Researcher: The target is Replication factor A protein 3 from Serendipita: MDHKAPRVNAARMRSYLGETVRCPCKIKSINGNRAVVELADGGDIEVSISDDGNIRDKFVEIVGKVETPTTLKMFTALNLGDNIDMAAVNHTIELMHTAVMAEYWGTKP

The starting antibody Fv, numbered sequentially along its heavy (HC) and light (LC) chains, is: VH: EVQLVESGGGLVQPGGSLRLSCAASGFTVISVMMHWVRQAPGKGLEWVAATDPLSGYITYADSVKGRFTISADTSKNTAYLQMNSLRAEDTAVYYCARGHEGHLGSLDYWGQGTLVTVSS VL: DIQMTQSPSSLSASVGDRVTITCRASQSISTLLAWYQQKPGKAPKLLIYSASTLQSGVPSRFSGSRSGTDFTLTISSLQPEDFATYYCQQYSDPPTFGQGTKVEIK

This is the structural model for those sequences.
């Protein structure tokens, strides 16, 4: 059941190859149409961004398609401010991917 | 203890084929990206190919596209590099290496290498 | 592809010296850079990933830093076991290596 795109960390990107995911992250750099971001588990990914990126905060949630195990094509970004506890975010991502929660919410454990 | 052991190298004529194996222990190959990197005698390192056995993602260096095929057999915990249409410039020590968790393009464990010599 | 220009190609140093090796990326790679040590007849060994993060088991005399597209590996006090060839590697897609720096005993 695909109600909402799942939230993922870097380790779980590879489970969603070709699918749309939500990536809470910290912006490390933006250069032209490419960004490097740190996901909630500390892993880095590259993001292909469009001209319509309204990224202005240190932390964002990027919605996009997993193009490779380490790259994301951005559809949109939600600014999350400058003070996010990424360890807590990562704990929630891992909880939503436990076997019990995966069966209920359609994530991939 | 993480270990990677390459095998299958040897002497082959131009246009020939070889299959390299990389037997993994201390981890499962499905949990990581697996890479091949080569080093021509007296030269630097050149990345060749990578596979993610979980997702099926595969990528190659331009220099080997269409000639080499990377694969993994998770039941044998082994990665492979099938090398076809070999050329003299493919002569190198071939290393398999494992992607670092969360930083998959950095290579945290390497095998000892296997020598491929392409010569008539 | 992203080219990595490593310098110097070789250097001579004594035990106890501070050694600095640099790599320049042809375009921005953020922190997606690793450093490797390779001894003759051996496979490379990962020293540093993410530009400055020390790999587990690597002595603290090794450090890495970034300034824009310039990356530096520093050995604060060279030891006998550190005479080797060092490579940088960017791991944006596709990965590429610098040409290497041979560190030799003076």
């Amino acid at each position: 059941m695909d109600h909402k795109a799942p939230r993922v960390n870097a380790a779980r990107m590879r489970s969603y190859l070709g699918e749309t995911v939500r990536c809470p992250c910290k912006i490390k750099s933006i250069n032209g149409n490419r960004a490097v971001v740190e996901l909630a588990d500390g892993g880095d990914i590259e993001v292909s961004i469009s001209d319509d990126g309204n990224i202005r905060d240190k932390f964002v949630e990027i919605v996009g398609k997993v193009e490779t195990p380490t790259t994301l094509k951005m559809f949109t970004a939600l600014n999350l401010g400058d003070n996010i506890d990424m360890a807590a975010v990562n704990h929630t991502i891992e909880l939503m991917h436990t076997a019990v929660m995966a069966e209920y919410w359609g994530t991939k454990p | 203890e993480v270990q990677l052991v390459e095998s299958g190298g040897g002497l082959v004529q131009p246009g020939g084929s070889l299959r390299l194996s990389c037997a993994a222990s201390g981890f499962t190959v499905i949990s990581v990206m697996m890479h091949w990197v080569r080093q021509a005698p007296g030269k630097g390192l050149e990345w060749v190919a990578a596979t993610d056995p979980l997702s099926g993602y595969i990528t190659y260096a331009d220099s080997v596209k269409g000639r080499f095929t990377i694969s993994a057999d998770t039941s044998k915990n082994t990665a492979y590099l099938q090398m076809n249409s070999l050329r003299a410039e493919d002569t190198a020590v071939y290393y398999c290496a494992r992607g670092h968790e969360g930083h998959l393009g950095s290579l945290d464990y390497w095998g000892q290498g296997t020598l491929v010599t392409v010569s008539s | 592809d992203i080219q990595m220009t490593q310098s110097p190609s070789s250097l001579s140093a004594s035990v106890g010296d501070r050694v600095t090796i640099t790599c320049r990326a042809s375009q921005s790679i953020s922190t997606l850079l690793a450093w490797y040590q390779q001894k003759p007849g051996k496979a490379p060994k990962l020293l540093i990933y993410s530009a400055s993060t020390l790999q587990s088991g690597v002595p603290s005399r090794f450090s890495g830093s970034r300034s824009g597209t310039d990356f530096t590996l520093t050995i604060s006090s060279l030891q006998p076991e550190d005479f080797a060839t060092y490579y940088c590697q960017q791991y944006s897609d596709p990965p590429t290596f610098g040409q290497g720096t041979k560190v030799e005993i003076k």

Modeller: All structures and binding changes here are computed predictions, not measurements.

Researcher: What does LC T31->W/L32->H do in CDR-L1?

Modeller: It is predicted to destabilize the complex severely. LC T31 hydrogen-bonds to target K28, and LC L32 rests against target V36 and E46. With both replaced, no reliable pose emerges. The rings may be too bulky, though either could be responsible.

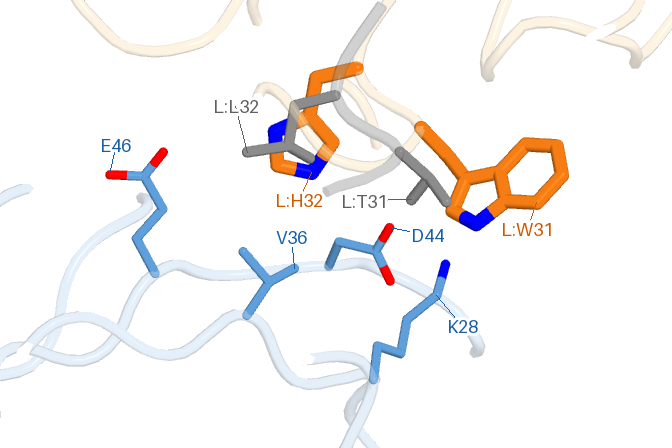
LC T31->W/L32->H near target K28, V36, D44 and E46, with old side chains gray, new ones orange and target residues blue. In every panel, a dashed line is a polar contact in that particular model; the text goes by what most predictions agree on, which may be fewer bonds.

Researcher: And HC S31->D/S55->A with LC S50->G, spanning CDR-H1, H2 and L2?

Modeller: That is expected to hurt. HC D31 gains a backbone hydrogen bond to target R14, and HC position 55 shifts its contact from target L17 to R14. However, LC G50 lacks the hydroxyl that bonded to target D44, and LC T31 loses its bond to target K28. Those losses may outweigh the gain.

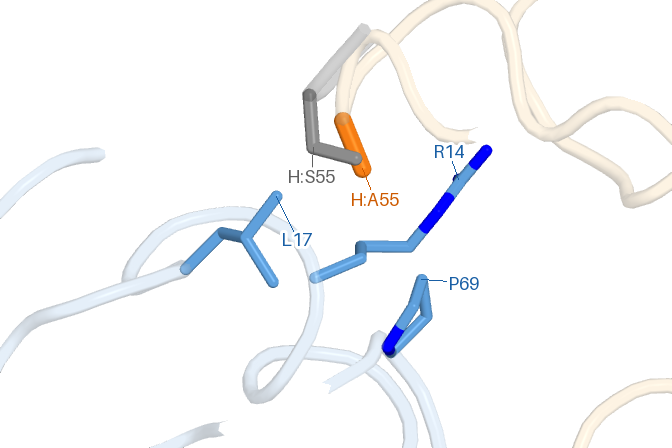
HC S55->A with target R14, L17 and P69.

Researcher: What about reversing a CDR-H3 charge with HC E101->K?

Modeller: Predicted binding is essentially unchanged. Neither side chain holds a steady target contact, although LC S28 stops nestling against target N31. The starting design remains the reference.

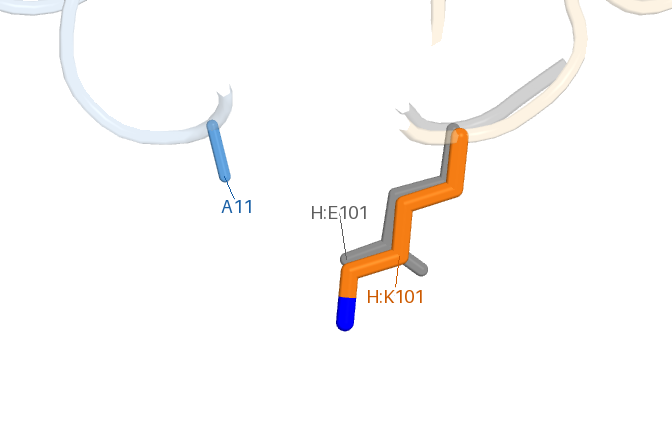
HC E101->K beside target A11.

Researcher: How does HC M33->S in CDR-H1 fare?

Modeller: The substitution is predicted to weaken binding. Methionine lies against target P69, while the short, polar serine makes no lasting contact, probably leaving the proline's nonpolar ring less covered.

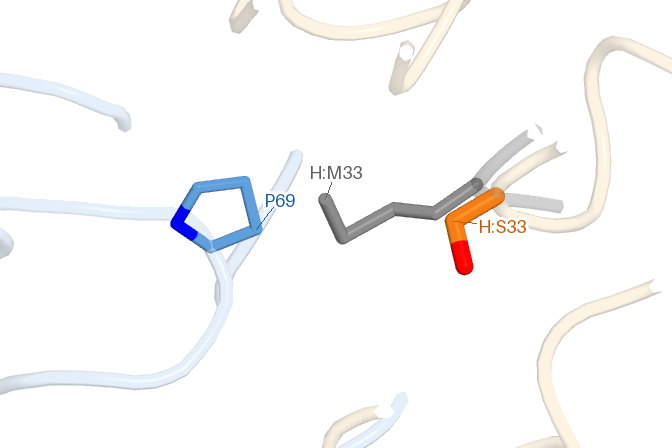
HC M33->S beside target P69.

Researcher: What happens with HC G102->T in CDR-H3?

Modeller: It is predicted to stabilize the complex. Glycine's backbone hydrogen bond to the backbone of target D44 gives way to threonine packing against target D41, and LC T31 gains a hydrogen bond to target D44. The added side chain may seat the loop better. This becomes the best design so far.

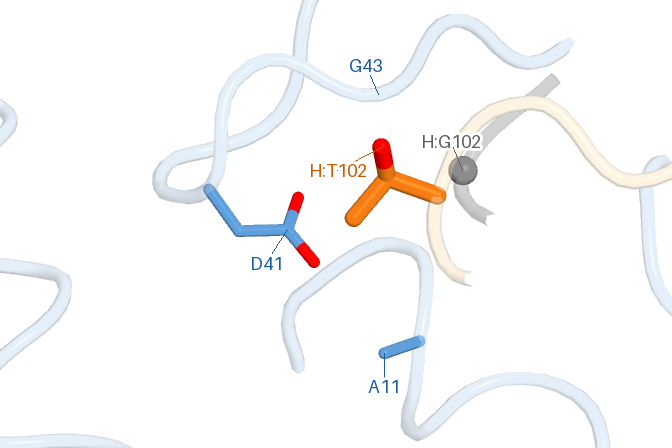
HC G102->T with target A11, D41 and G43.

Researcher: On that design, what about HC H103->Q in CDR-H3 with LC S30->Q in CDR-L1?

Modeller: Binding is predicted to weaken sharply. HC H103 bonds to the backbone of target G42 and covers target G43 and D44; glutamine keeps only the D44 contact. LC Q30 preserves serine's contacts with target S29 and V36 and reaches target R34 and A35 too, but neighboring LC T31 loses its hold on target K28 and D44. The new contacts apparently cannot replace the old.

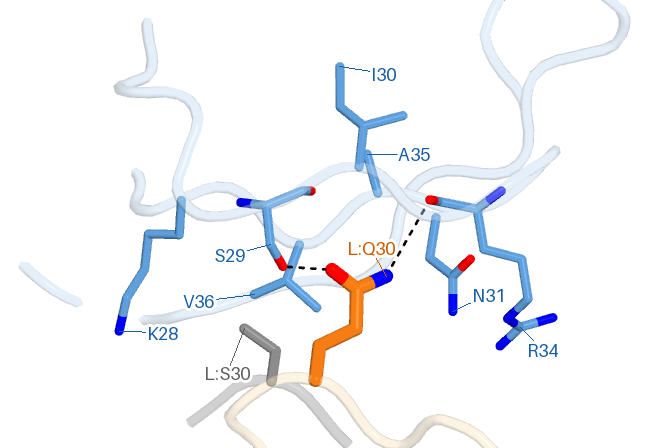
LC S30->Q among target K28, S29, N31, R34, A35 and V36.

Researcher: And HC S31->Q in CDR-H1?

Modeller: That is expected neither to help nor to hurt. Both residues bond to target R14 through their backbone, which presumably makes the side chain matter little.

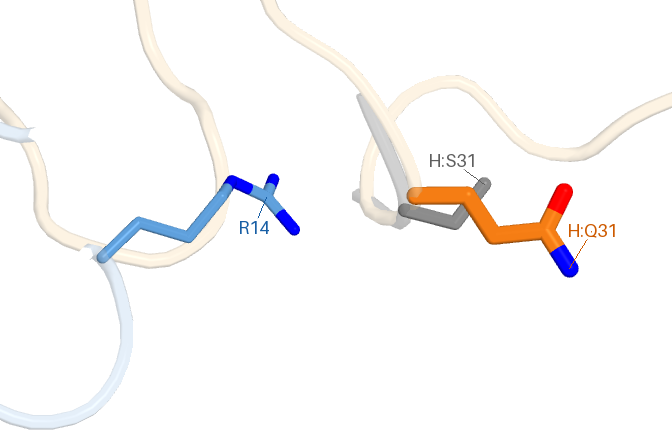
HC S31->Q beside target R14.

Researcher: What does HC M33->W do?

Modeller: It is predicted to destabilize the complex greatly. Methionine's contact with target P69 is replaced by no dependable binding arrangement. Taken with the serine result, this suggests a space that suits a flexible, medium-sized nonpolar side chain.

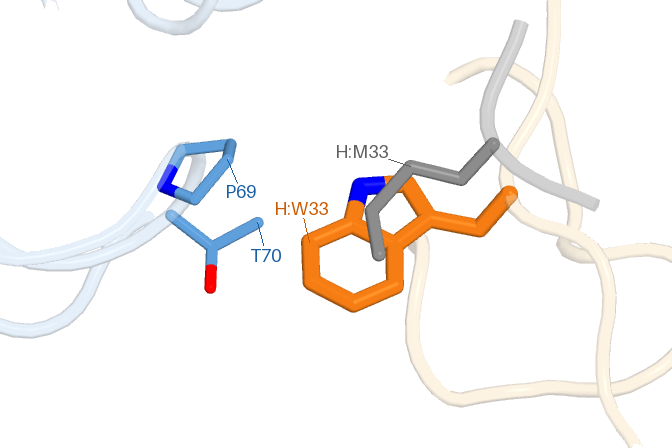
HC M33->W near target P69 and T70.

Researcher: How about LC D93->T in CDR-L3?

Modeller: Predicted binding stays about level. Both residues only graze target E46, so removing the negative charge seems to offer little relief.

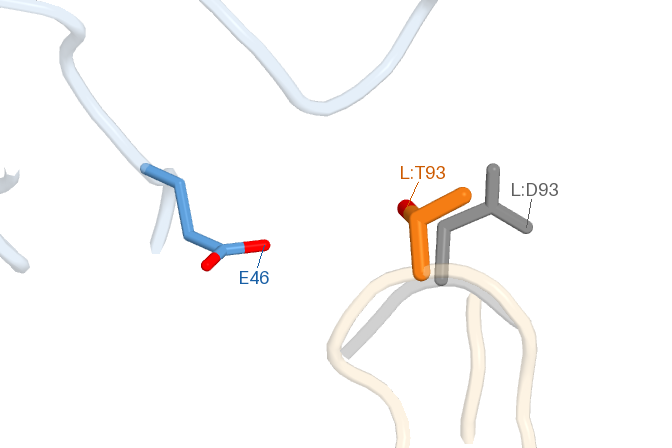
LC D93->T near target E46.

Researcher: What of HC I30->T in CDR-H1 with LC L32->E?

Modeller: The pair is expected to hurt badly. HC position 30 keeps its backbone bond to target R14. LC L32 lay across target V36, D44 and E46, whereas glutamate touches only D44, bringing like charges together. LC S92 gains a bond to target R34, but HC T102, HC H103 and LC S30 all lose contacts. Repulsion is a plausible cause, though the substitutions are not separated.

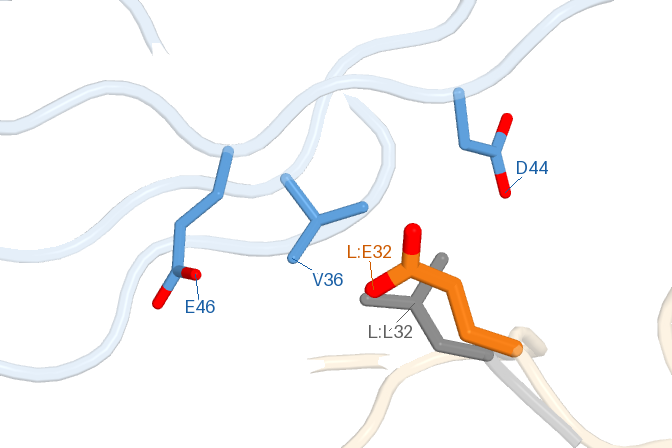
LC L32->E with target V36, D44 and E46.

Researcher: And HC D52->H/T102->I, in CDR-H2 and H3?

Modeller: This is predicted to weaken binding drastically. HC D52 forms a salt bridge with target R14 and touches target P69; histidine does neither. The antibody adopts a different pose, with HC position 102 leaving target D41 for target I27 and I30. Losing the salt bridge may release the original pose, but isoleucine could contribute too.

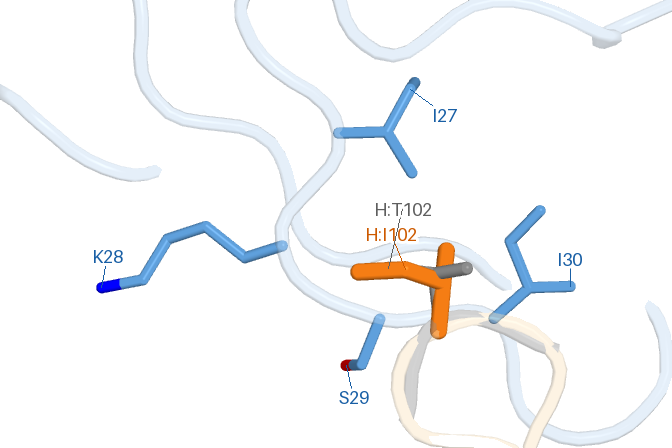
HC T102->I with target I27, K28, S29 and I30, the old binder laid onto the new pose.

Researcher: What about HC Y57->Q in CDR-H2?

Modeller: A large destabilization of the complex is predicted. Tyrosine sits against target T68 and P69, and with glutamine no convincing pose remains. Aromatic rings pack well on proline, a fit that glutamine probably cannot reproduce.

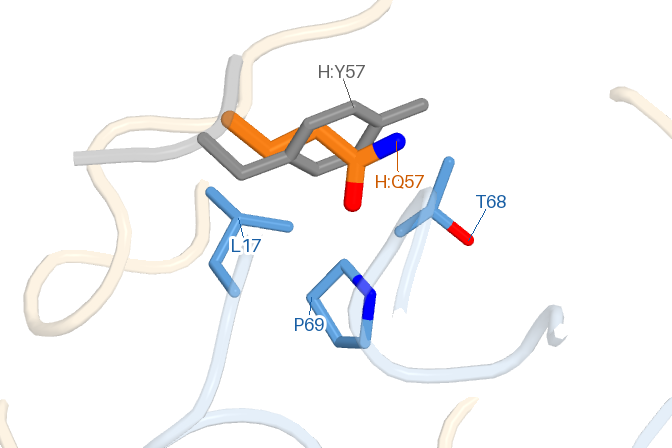
HC Y57->Q near target L17, T68 and P69.

Researcher: How does HC V32->A/E101->K, in CDR-H1 and H3, fare?

Modeller: It is predicted to strengthen binding. HC position 32 only brushes target R14 either way. HC K101 settles against target A11, which glutamate hardly reached, while HC M33 loses contact with target P69. Lysine alone made no difference in the starting design, so the gain may depend on HC A32, HC T102 or both. This is now the best design so far.

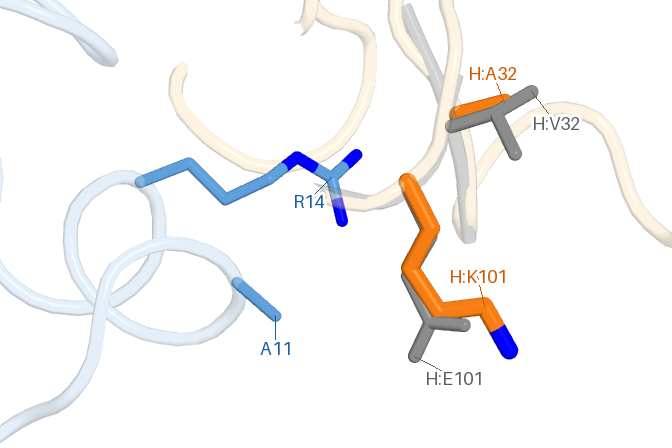
HC V32->A/E101->K with target A11 and R14.

Researcher: Then HC L54->D/T102->K, in CDR-H2 and H3?

Modeller: That is expected to hurt considerably. HC D54 trades leucine's packing on target R14 and S15 for a hydrogen bond to S15. HC K102 stays against target D41 and adds a bond to its backbone. Exposed hydrogen bonds compete with water and may not repay the lost packing, though either substitution could be at fault.

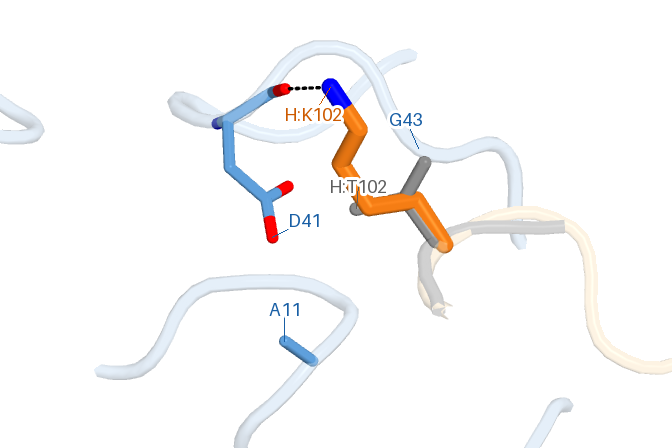
HC T102->K with target A11, D41 and G43.

Researcher: And LC S28->L/S30->K in CDR-L1?

Modeller: The complex is predicted to be strongly destabilized. The serines' hydrogen bonds to target N31 and S29 both disappear. LC L28 scarcely reaches target N31, and LC K30 merely leans on target S29 and V36. LC T31 and L32 also lose packing, suggesting that the larger residues displace the loop.

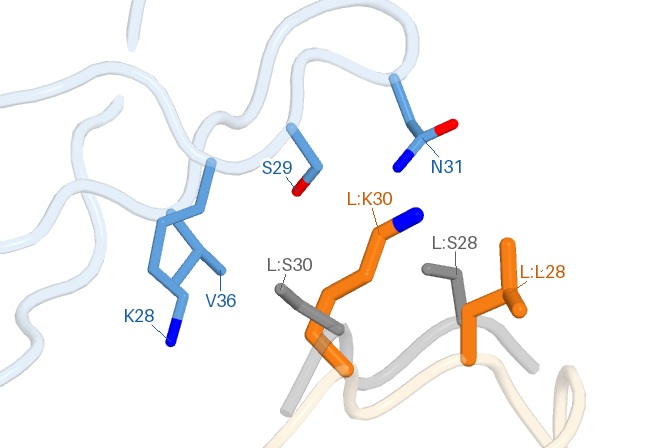
LC S28->L/S30->K with target K28, S29, N31 and V36.

Researcher: What about HC D52->E with LC T31->Y/L32->Y?

Modeller: Much weaker binding is predicted, and no credible pose is found. The original residues supply the salt bridge to target R14, hydrogen bonds to target K28 and D44, and packing around target V36. Glutamate keeps the charge but is longer, and the tyrosines may crowd the target's strands; their effects cannot be separated.

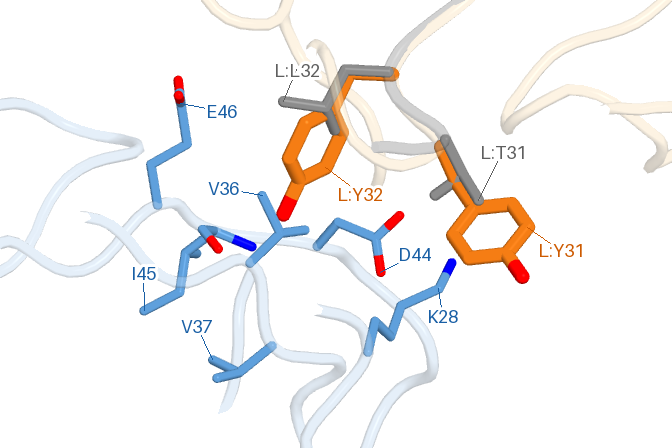
LC T31->Y/L32->Y near target K28, V36, D44 and E46, the variant laid onto the earlier design's pose.

Researcher: And HC L104->A in CDR-H3 with LC S28->E/L33->F in CDR-L1?

Modeller: These are expected to help, and all are kept. HC A104 gives up most of leucine's contact with target P69 and T70, while HC M33 returns to P69. LC E28 rests against target N31 instead of hydrogen-bonding to it, LC position 33 still has no steady target contact, and HC S31 loses its backbone bond to target R14. The contacts do not clearly explain the gain.

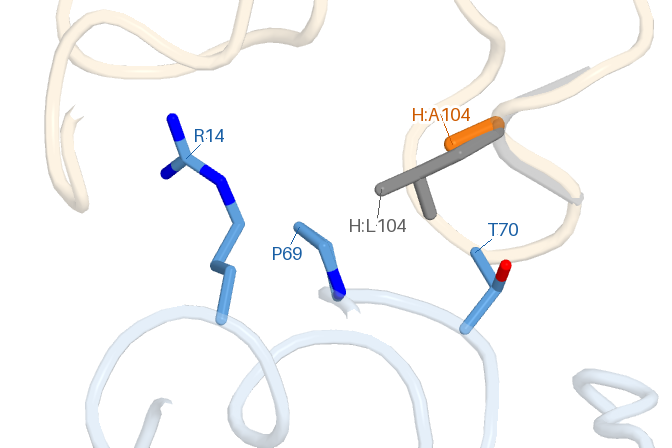
HC L104->A with target R14, P69 and T70.

Researcher: Which design is best overall?

Modeller: That last one, carrying HC V32->A/E101->K/G102->T/L104->A and LC S28->E/L33->F. It has a confidently modelled interface and is predicted to bind far more strongly than the start.

Its sequence is: VH: EVQLVESGGGLVQPGGSLRLSCAASGFTVISAMMHWVRQAPGKGLEWVAATDPLSGYITYADSVKGRFTISADTSKNTAYLQMNSLRAEDTAVYYCARGHKTHAGSLDYWGQGTLVTVSS VL: DIQMTQSPSSLSASVGDRVTITCRASQEISTLFAWYQQKPGKAPKLLIYSASTLQSGVPSRFSGSRSGTDFTLTISSLQPEDFATYYCQQYSDPPTFGQGTKVEIK

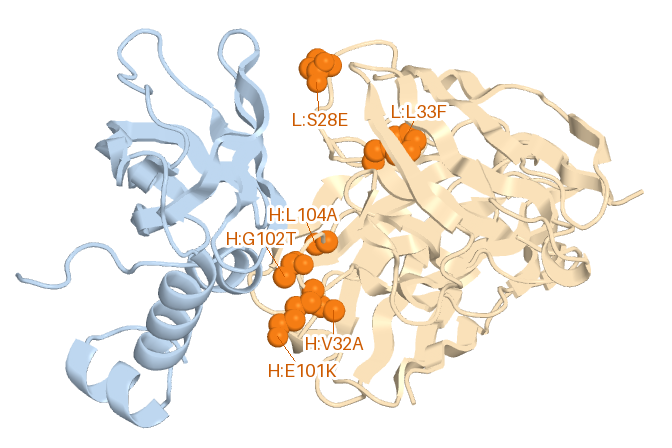
The final complex, with the target pale blue, the binder pale orange and side chains that differ from the start as orange spheres.

Researcher: What does this target want from a binder?

Modeller: Single substitutions give the clearest evidence. The predictions favor aromatic HC Y57 and flexible, nonpolar HC M33 around target P69, and threonine over glycine at HC 102 against target D41.

Combined substitutions suggest keeping short, acidic HC D52 and nonpolar HC L54 at target R14, with HC H103 over target G42 to D44. Along the target's strands, they favor small hydroxyl residues at LC 30, 31 and 50, bonding to target S29, K28 and D44, and leucine at LC 32 against target V36.

The predictions argue against bulky rings at HC 33 or LC 31 and 32, long side chains at LC 30, an acid at LC 32 beside target D44, and trading established packing for extra hydrogen bonds.